The target is a deazaflavin-dependent nitroreductase family protein from Mycobacteriaceae: MPDESPSAEYRWAPPDLDELKKSAVGDAPSSTAINDDTIQQFRANNGAIVQGLFAGMRGLLLHTVGAKSGAPRVTPLYRFDFEERWHVVGADGGSPKAPAWVHNLRAVTQACVEVGSNTGTGTTIHEVRVRELSEPERRRVWNALRQEIPHVDRFQANTKRVIPIFELSRA

The starting binder is a nanobody of 117 residues: QVQLQESGGGLVQAGGSLRLSCAASGSISSDASVGWYRQAPGKQRELVAVILFVIIIYADSVKGRFTISRDNAKNTVYLQMDSLRPEDTAVYYCNAQSAFDPDYNYWGQGTQVTVSS

The site centres on the target's stretch from His63 to Val74, two strands joined by a loop. A helix bearing Asp36, Ile39 and Arg43 flanks one side, and strands bearing Gln110, Ala111, Cys112, Ile125 and Glu127 flank the other. The nanobody sets CDR3 toward the helix and CDR2 toward those strands, with CDR1 and framework residues meeting the loop. Numbering runs sequentially along each chain and follows no antibody scheme. All structures and outcomes here are computed, and none has been checked by experiment.

Trial 1 makes two edits to the binder, Phe53→Met in CDR2 and Ala99→Tyr in CDR3, and the pair is predicted to be advantageous. Ala99 reached only the target's Pro72 and Arg73. Tyrosine keeps both, extends to Ile39 and Val74, and hydrogen bonds to Asp36. Met53 stays against His63 and Cys112 but loses Ile125, while the binder's Ile55 picks up Thr64. A long ring with a polar tip plausibly explains the gain, though neither edit is tested alone. Both enter the running best.

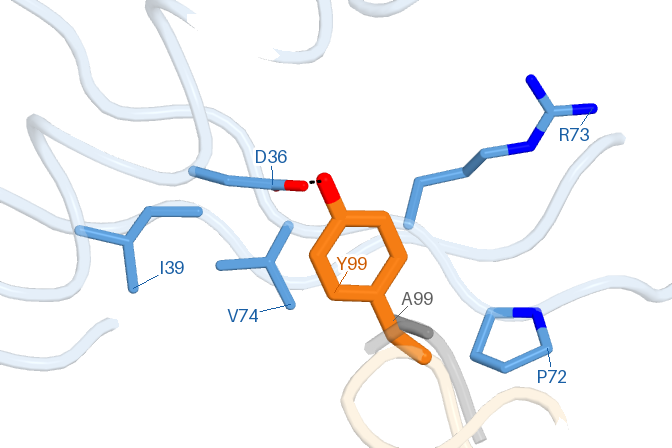
Ala99→Tyr beside Asp36, Ile39, Pro72, Arg73 and Val74, with the old side chain gray, the new one orange and the target's residues blue. Dashes in these pictures mark polar contacts in a single prediction; the text counts only contacts that most of the models share.

Trial 2 tries Gln97→Tyr in CDR3, which is predicted to be severely damaging. The glutamine lies against the target's Ala71 and Pro72, and with tyrosine the binder no longer settles into a reliable position. A rigid ring may be hard to fit so close to the target's backbone.

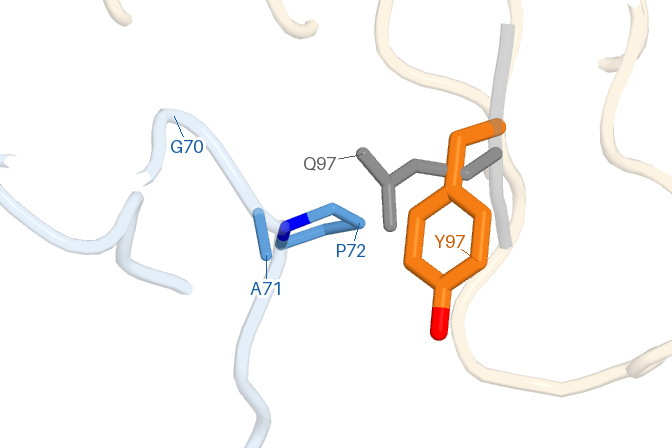
Gln97→Tyr next to the target's Gly70, Ala71 and Pro72.

In trial 3, Tyr99→Leu and Phe100→Val are together predicted to be damaging. Leu99 still meets the target's Pro72, Arg73 and Val74, but gives up Ile39 and has no hydroxyl for Asp36. Phe100 rested against Ile39, Arg43 and Val74, whereas valine finds no lasting contact. Both shorter side chains withdraw from the helix, so either could be responsible.

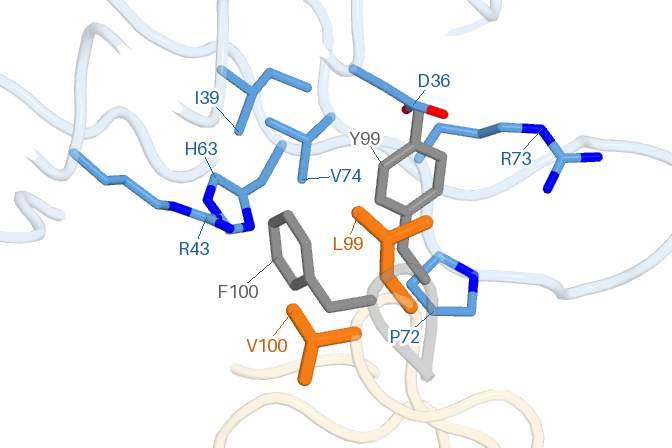
Tyr99→Leu and Phe100→Val among the target's Asp36, Ile39, Arg43 and Pro72 to Val74.

Trial 4 makes Gln97→Phe, and the prediction is that this is badly damaging. In place of glutamine's fit against the target's Ala71 and Pro72, there is no dependable binding arrangement. Phenylalanine is tyrosine without the hydroxyl, so the ring itself looks like the problem.

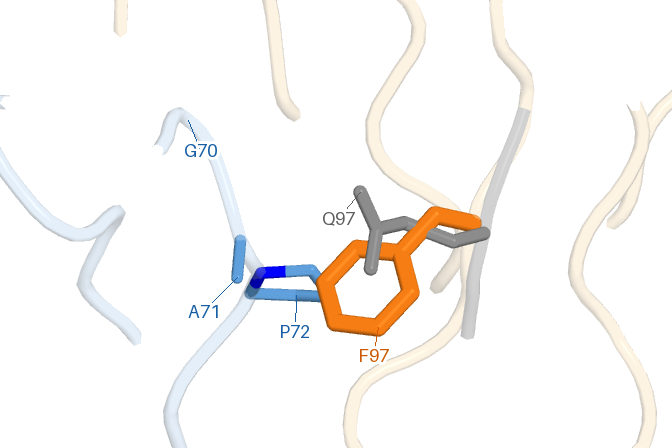
Gln97→Phe laid onto the earlier design's pose, by the target's Gly70, Ala71 and Pro72.

Trial 5 pairs Ile57→Asn in CDR2 with Phe100→Asp in CDR3, a combination predicted to be advantageous. Ile57 leaned on the target's Val65 and Val108, and asparagine only grazes these, along with Ala67 and Ala107. Asp100 trades the ring's contacts with Ile39, Arg43 and Val74 for a salt bridge to Arg43. That charge pairing is the likelier source of the gain, although the edits arrive together. Both are carried forward.

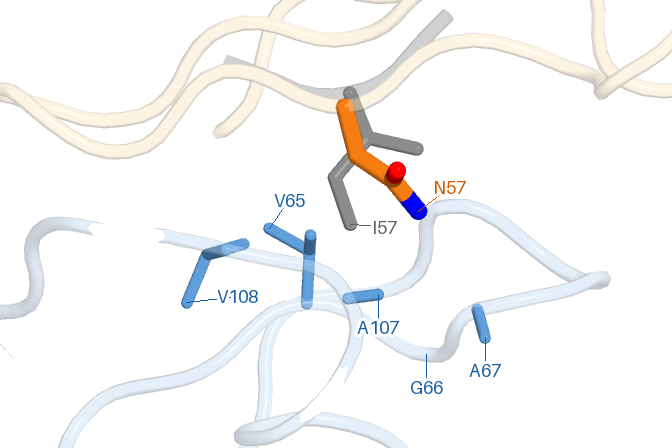
Ile57→Asn near the target's Val65, Gly66, Ala67, Ala107 and Val108.

Trial 6, Asn57→Ala, is predicted to be tolerated, with no real change. Asparagine's light touch on the target's Val65, Ala67, Ala107 and Val108 becomes an equally faint one on Val65 and Val108. The amide apparently contributes little here, and the running best keeps Asn57.

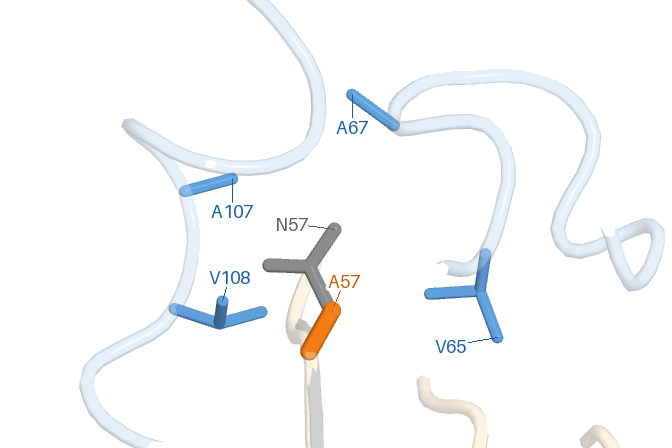
Asn57→Ala facing the target's Val65, Ala67, Ala107 and Val108.

Gln97→Arg, in trial 7, is predicted to be tolerated and leaves the design about level. Arginine lies along the target's Ala71 and Pro72 just as glutamine does, and its charge finds no partner. Since arginine is large but flexible, shape seems to matter more than size at this position. Gln97 stays.

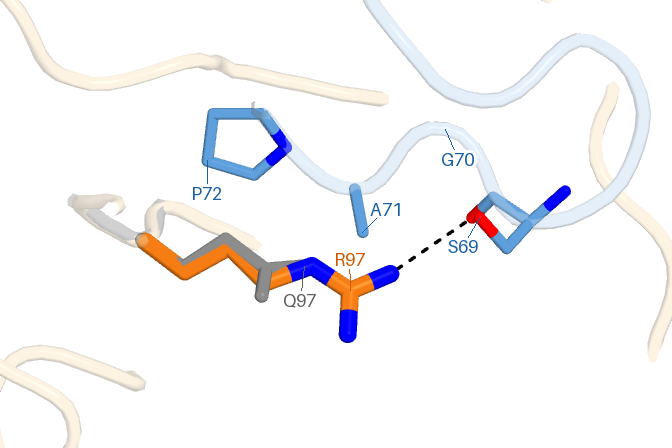
Gln97→Arg alongside the target's Ser69, Gly70, Ala71 and Pro72.

Trial 8 changes Met53→Arg in CDR2, and this is predicted to be advantageous. Methionine touched the target's His63 and Cys112. Arginine leaves His63, keeps Cys112 and recovers Ile125, probably using the hydrocarbon part of its long side chain. No salt bridge appears, and this small shift in contacts does not fully explain the gain. Arg53 joins the running best, in whose model the binder's Asn57 now hydrogen bonds to the backbone of the target's Ala67.

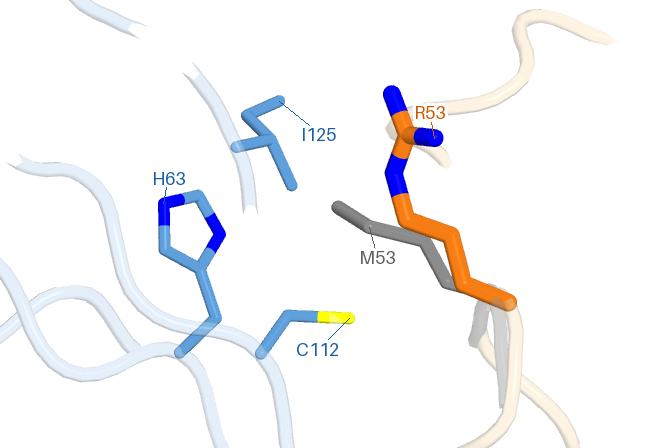
Met53→Arg with the target's His63, Cys112 and Ile125.

Trial 9 combines Ser33→Val in CDR1 with Arg53→Trp, and the result is predicted to be severely damaging. Ser33 hydrogen bonded to the backbone of the target's Gly70 and touched Pro72, while Arg53 covered Cys112 and Ile125. The variant cannot be placed on the target with any certainty. Valine lacks serine's hydroxyl and tryptophan adds rigid bulk, but their effects cannot be separated.

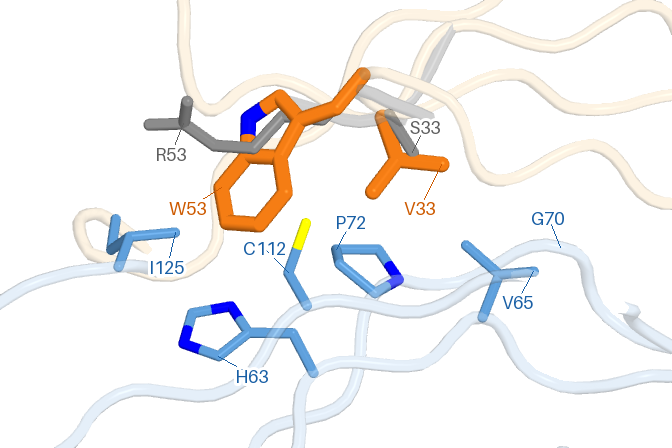
Arg53→Trp and Ser33→Val laid onto the earlier design's pose, near the target's Gly70, Pro72, Cys112 and Ile125.

For trial 10, the CDR2 edits Ile55→Asn and Ile56→Leu are predicted to be damaging. Ile55 sat snugly against the target's His63, Thr64, Val65 and Ala111, and asparagine only skims that patch. Position 56 brushes Ala107 and Val108 with either residue. The binder's Val54 gains Ala111, evidently too little to compensate. Looser packing at 55 is the likely cost, though it is not isolated.

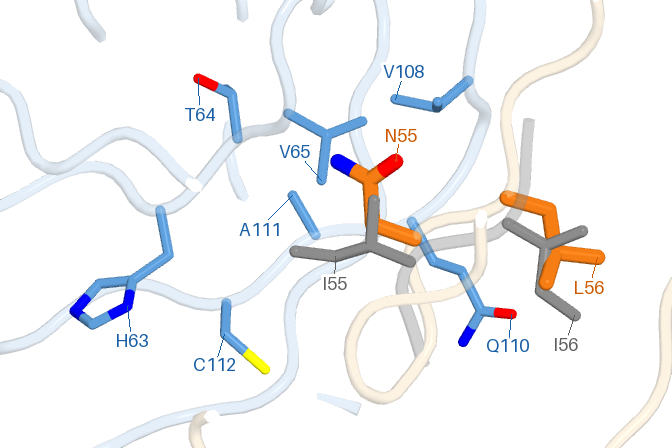
Ile55→Asn and Ile56→Leu by the target's His63 to Val65, Val108 and Gln110 to Cys112.

Trial 11 brings Val54→Thr and Tyr99→Val, jointly predicted to be damaging. Thr54 keeps the target's Glu127 but lets go of Gln110, and the binder's Ile55 slips off Thr64. Val99 holds Pro72, Arg73 and Val74 while losing Ile39 and the hydrogen bond to Asp36. This echoes leucine at 99 and suggests that reaching the helix matters, although a second edit clouds both comparisons.

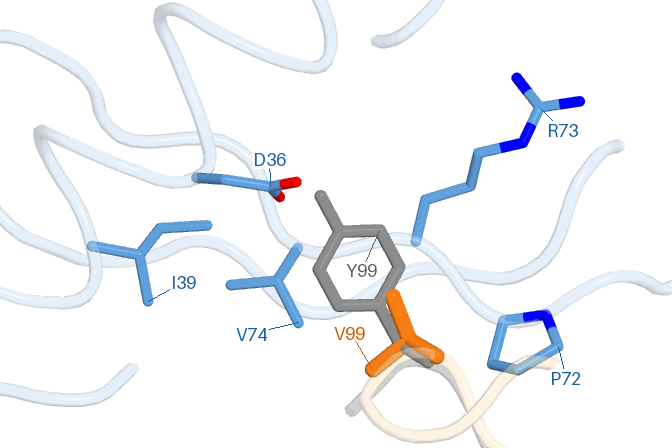
Tyr99→Val with the target's Asp36, Ile39, Pro72, Arg73 and Val74.

In trial 12, Val50→Tyr in CDR2 comes with Asp100→Trp, and the two are predicted to be heavily damaging. Val50 nestled against the target's Val65 and Gly70, and Asp100 paired with Arg43. No trustworthy complex emerges for the variant. Tryptophan removes the charge, but the earlier designs docked with phenylalanine at 100, so crowding by Tyr50 is a reasonable suspect.

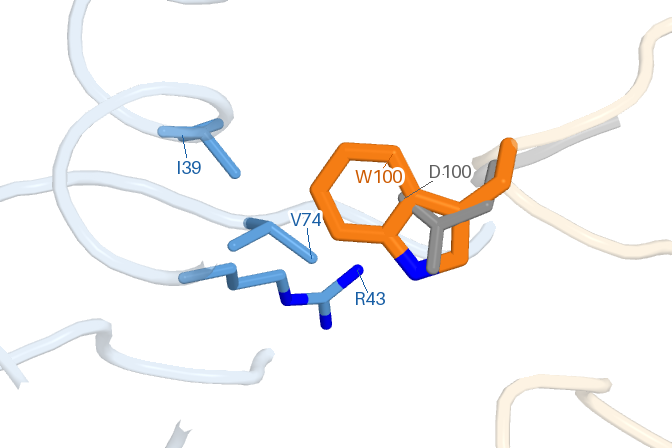
Asp100→Trp beside the target's Ile39, Arg43 and Val74.

Trial 13 introduces Asp31→Phe in CDR1 and Arg53→Lys, which are predicted to be strongly damaging. Asp31 only just reached the target's Ile125, and Arg53 lay against Ile125 and Cys112. With both replaced, the binder's placement becomes uncertain. Lysine keeps the positive charge, so either the new ring or the loss of arginine's shape could be at fault. The contacts do not say which.

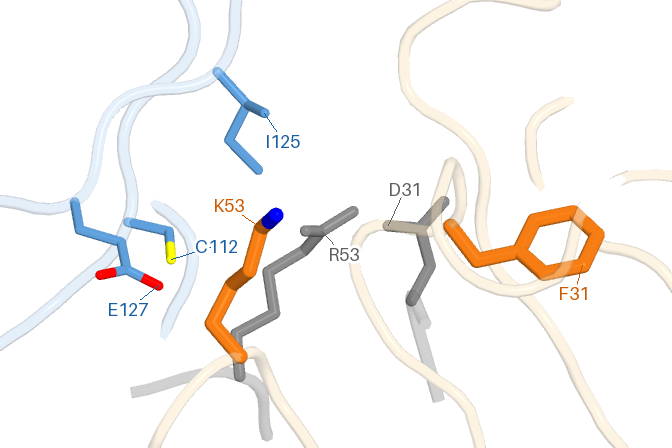
Arg53→Lys and Asp31→Phe near the target's Cys112, Ile125 and Glu127.

Trial 14 tests Ile55→Thr, predicted to be tolerated with no net effect. Threonine gives up isoleucine's hold on the target's His63, Thr64, Val65 and Ala111, but meets Val108 and hydrogen bonds to the backbone of Gln110. The binder's Val54 also gains Ala111. A polar residue can apparently serve here if it replaces the lost packing with a bond. The running best retains Ile55.

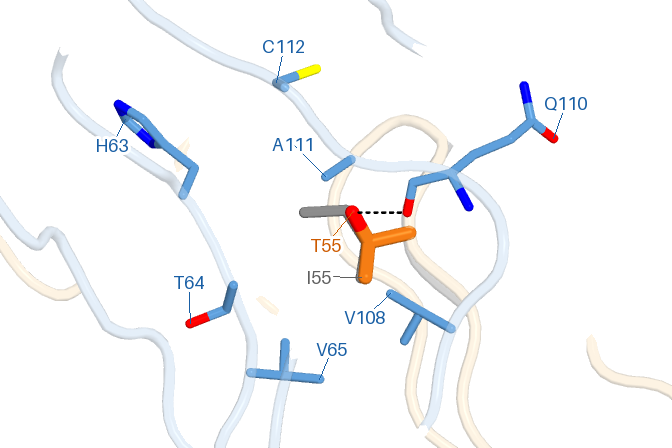
Ile55→Thr among the target's His63 to Val65, Val108 and Gln110 to Cys112.

Trial 15 makes Gln97→Tyr on the current running best, where it is predicted to be severely damaging. This time the complex can be read: tyrosine touches the target's Pro72 but loses Ala71. The binder's Ser33 also loses its hydrogen bond to Gly70, and Tyr99 parts from Arg73. The ring seems to push its neighbours off the target, which would fit the earlier aromatic results at 97.

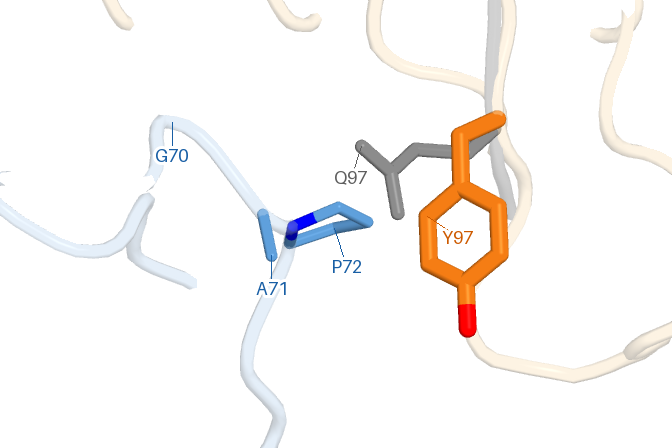
Gln97→Tyr against the target's Gly70, Ala71 and Pro72.

Val50→Ile and Ile56→Thr make up trial 16, and they are predicted to be damaging. Ile50 meets the target's Val65 and Gly70 as valine did, while position 56 goes from brushing Ala107 and Val108 to brushing only Val108. The clearer losses are nearby: the binder's Ile55 leaves Val65, and Asn57 loses its bond to Ala67. The extra carbon at 50 may wedge CDR2 away, though Thr56 could share the blame.

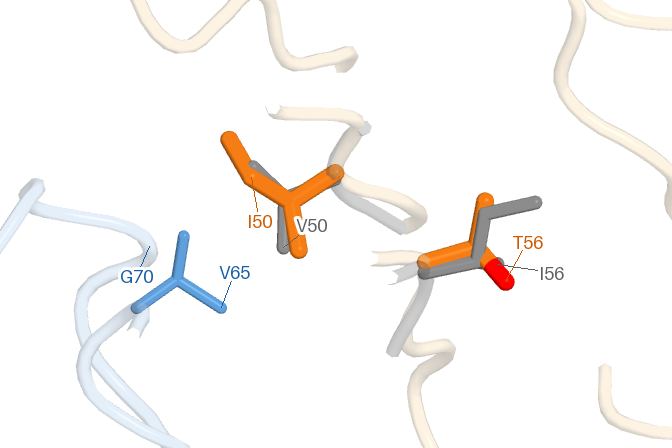
Val50→Ile and Ile56→Thr, shown with the target's Val65 and Gly70.

Trial 17 couples Val50→Ser with Asn57→Ile, and the pair is predicted to be tolerated, ending about even. Ser50 loses the target's Val65 but stays against Gly70 and hydrogen bonds to its backbone. Ile57 makes the opposite exchange, dropping the bond to Ala67 to rest against Val65 and Ala67. The trades may cancel, and neither edit is kept.

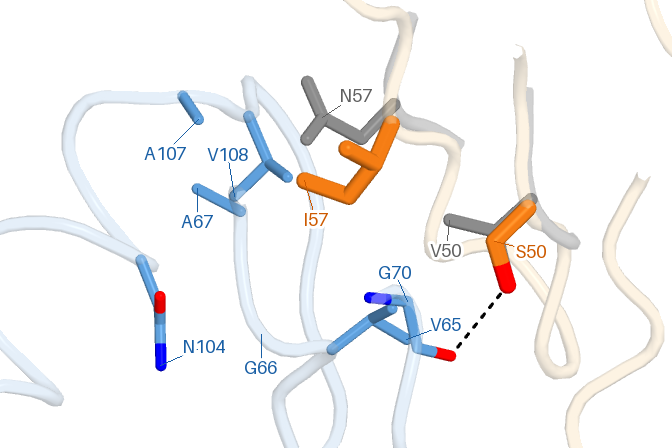
Asn57→Ile and Val50→Ser around the target's Val65, Ala67, Gly70 and Val108.

Trial 18 applies Val54→Ser and Gln97→Trp, which together are predicted to be very damaging. Val54 touched the target's Gln110 and Glu127, and Gln97 lay against Ala71 and Pro72, but the variant yields no credible binding mode. Given how smaller rings fared at 97, tryptophan is the probable cause, leaving the effect of Ser54 unknown.

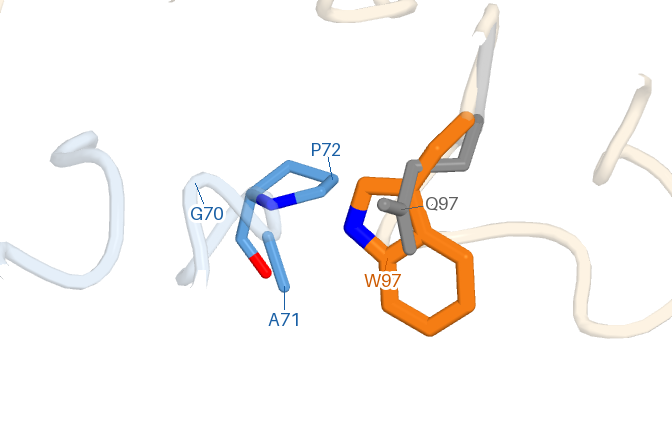
Gln97→Trp laid onto the earlier design's pose, by the target's Gly70, Ala71 and Pro72.

The overall best is the design from trial 8, which carries Phe53→Arg, Ile57→Asn, Ala99→Tyr and Phe100→Asp. Its interface is modelled with confidence and is predicted to be far better than the starting one.

Its sequence is: QVQLQESGGGLVQAGGSLRLSCAASGSISSDASVGWYRQAPGKQRELVAVILRVIINYADSVKGRFTISRDNAKNTVYLQMDSLRPEDTAVYYCNAQSYDDPDYNYWGQGTQVTVSS

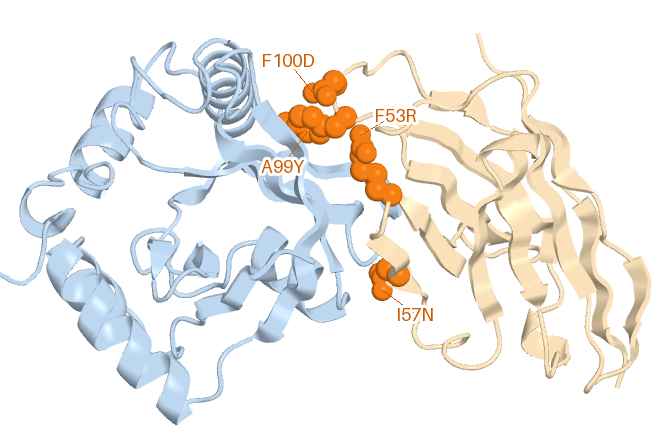
The whole final complex, with the target pale blue, the binder pale orange and the side chains that differ from the start as orange spheres.

Against this target, the predictions favor a close fit around the central loop. The binder's Ser33 and Tyr37 hydrogen bond to the backbone of the target's Gly70 and Ser69, with Leu47 against Lys68 and Gly70, and Leu52 against Val65; Tyr37, Leu47 and Leu52 were never varied. Position 50 appears to suit a small residue such as valine or serine, and 97 a flexible one such as glutamine or arginine. Toward the helix, the favored design has tyrosine at 99 reaching Asp36 and Ile39, and aspartate at 100 pairing with Arg43. On the other flank it has arginine at 53 over Cys112 and Ile125, valine at 54, and at 55 an isoleucine that packs, for which a hydrogen-bonding threonine can stand in. Position 57 is forgiving.

The clearest thing to avoid is an aromatic ring at 97. On the weaker evidence of paired edits, the predictions also discourage enlarging position 50, shortening Tyr99 and removing the hydroxyl of Ser33.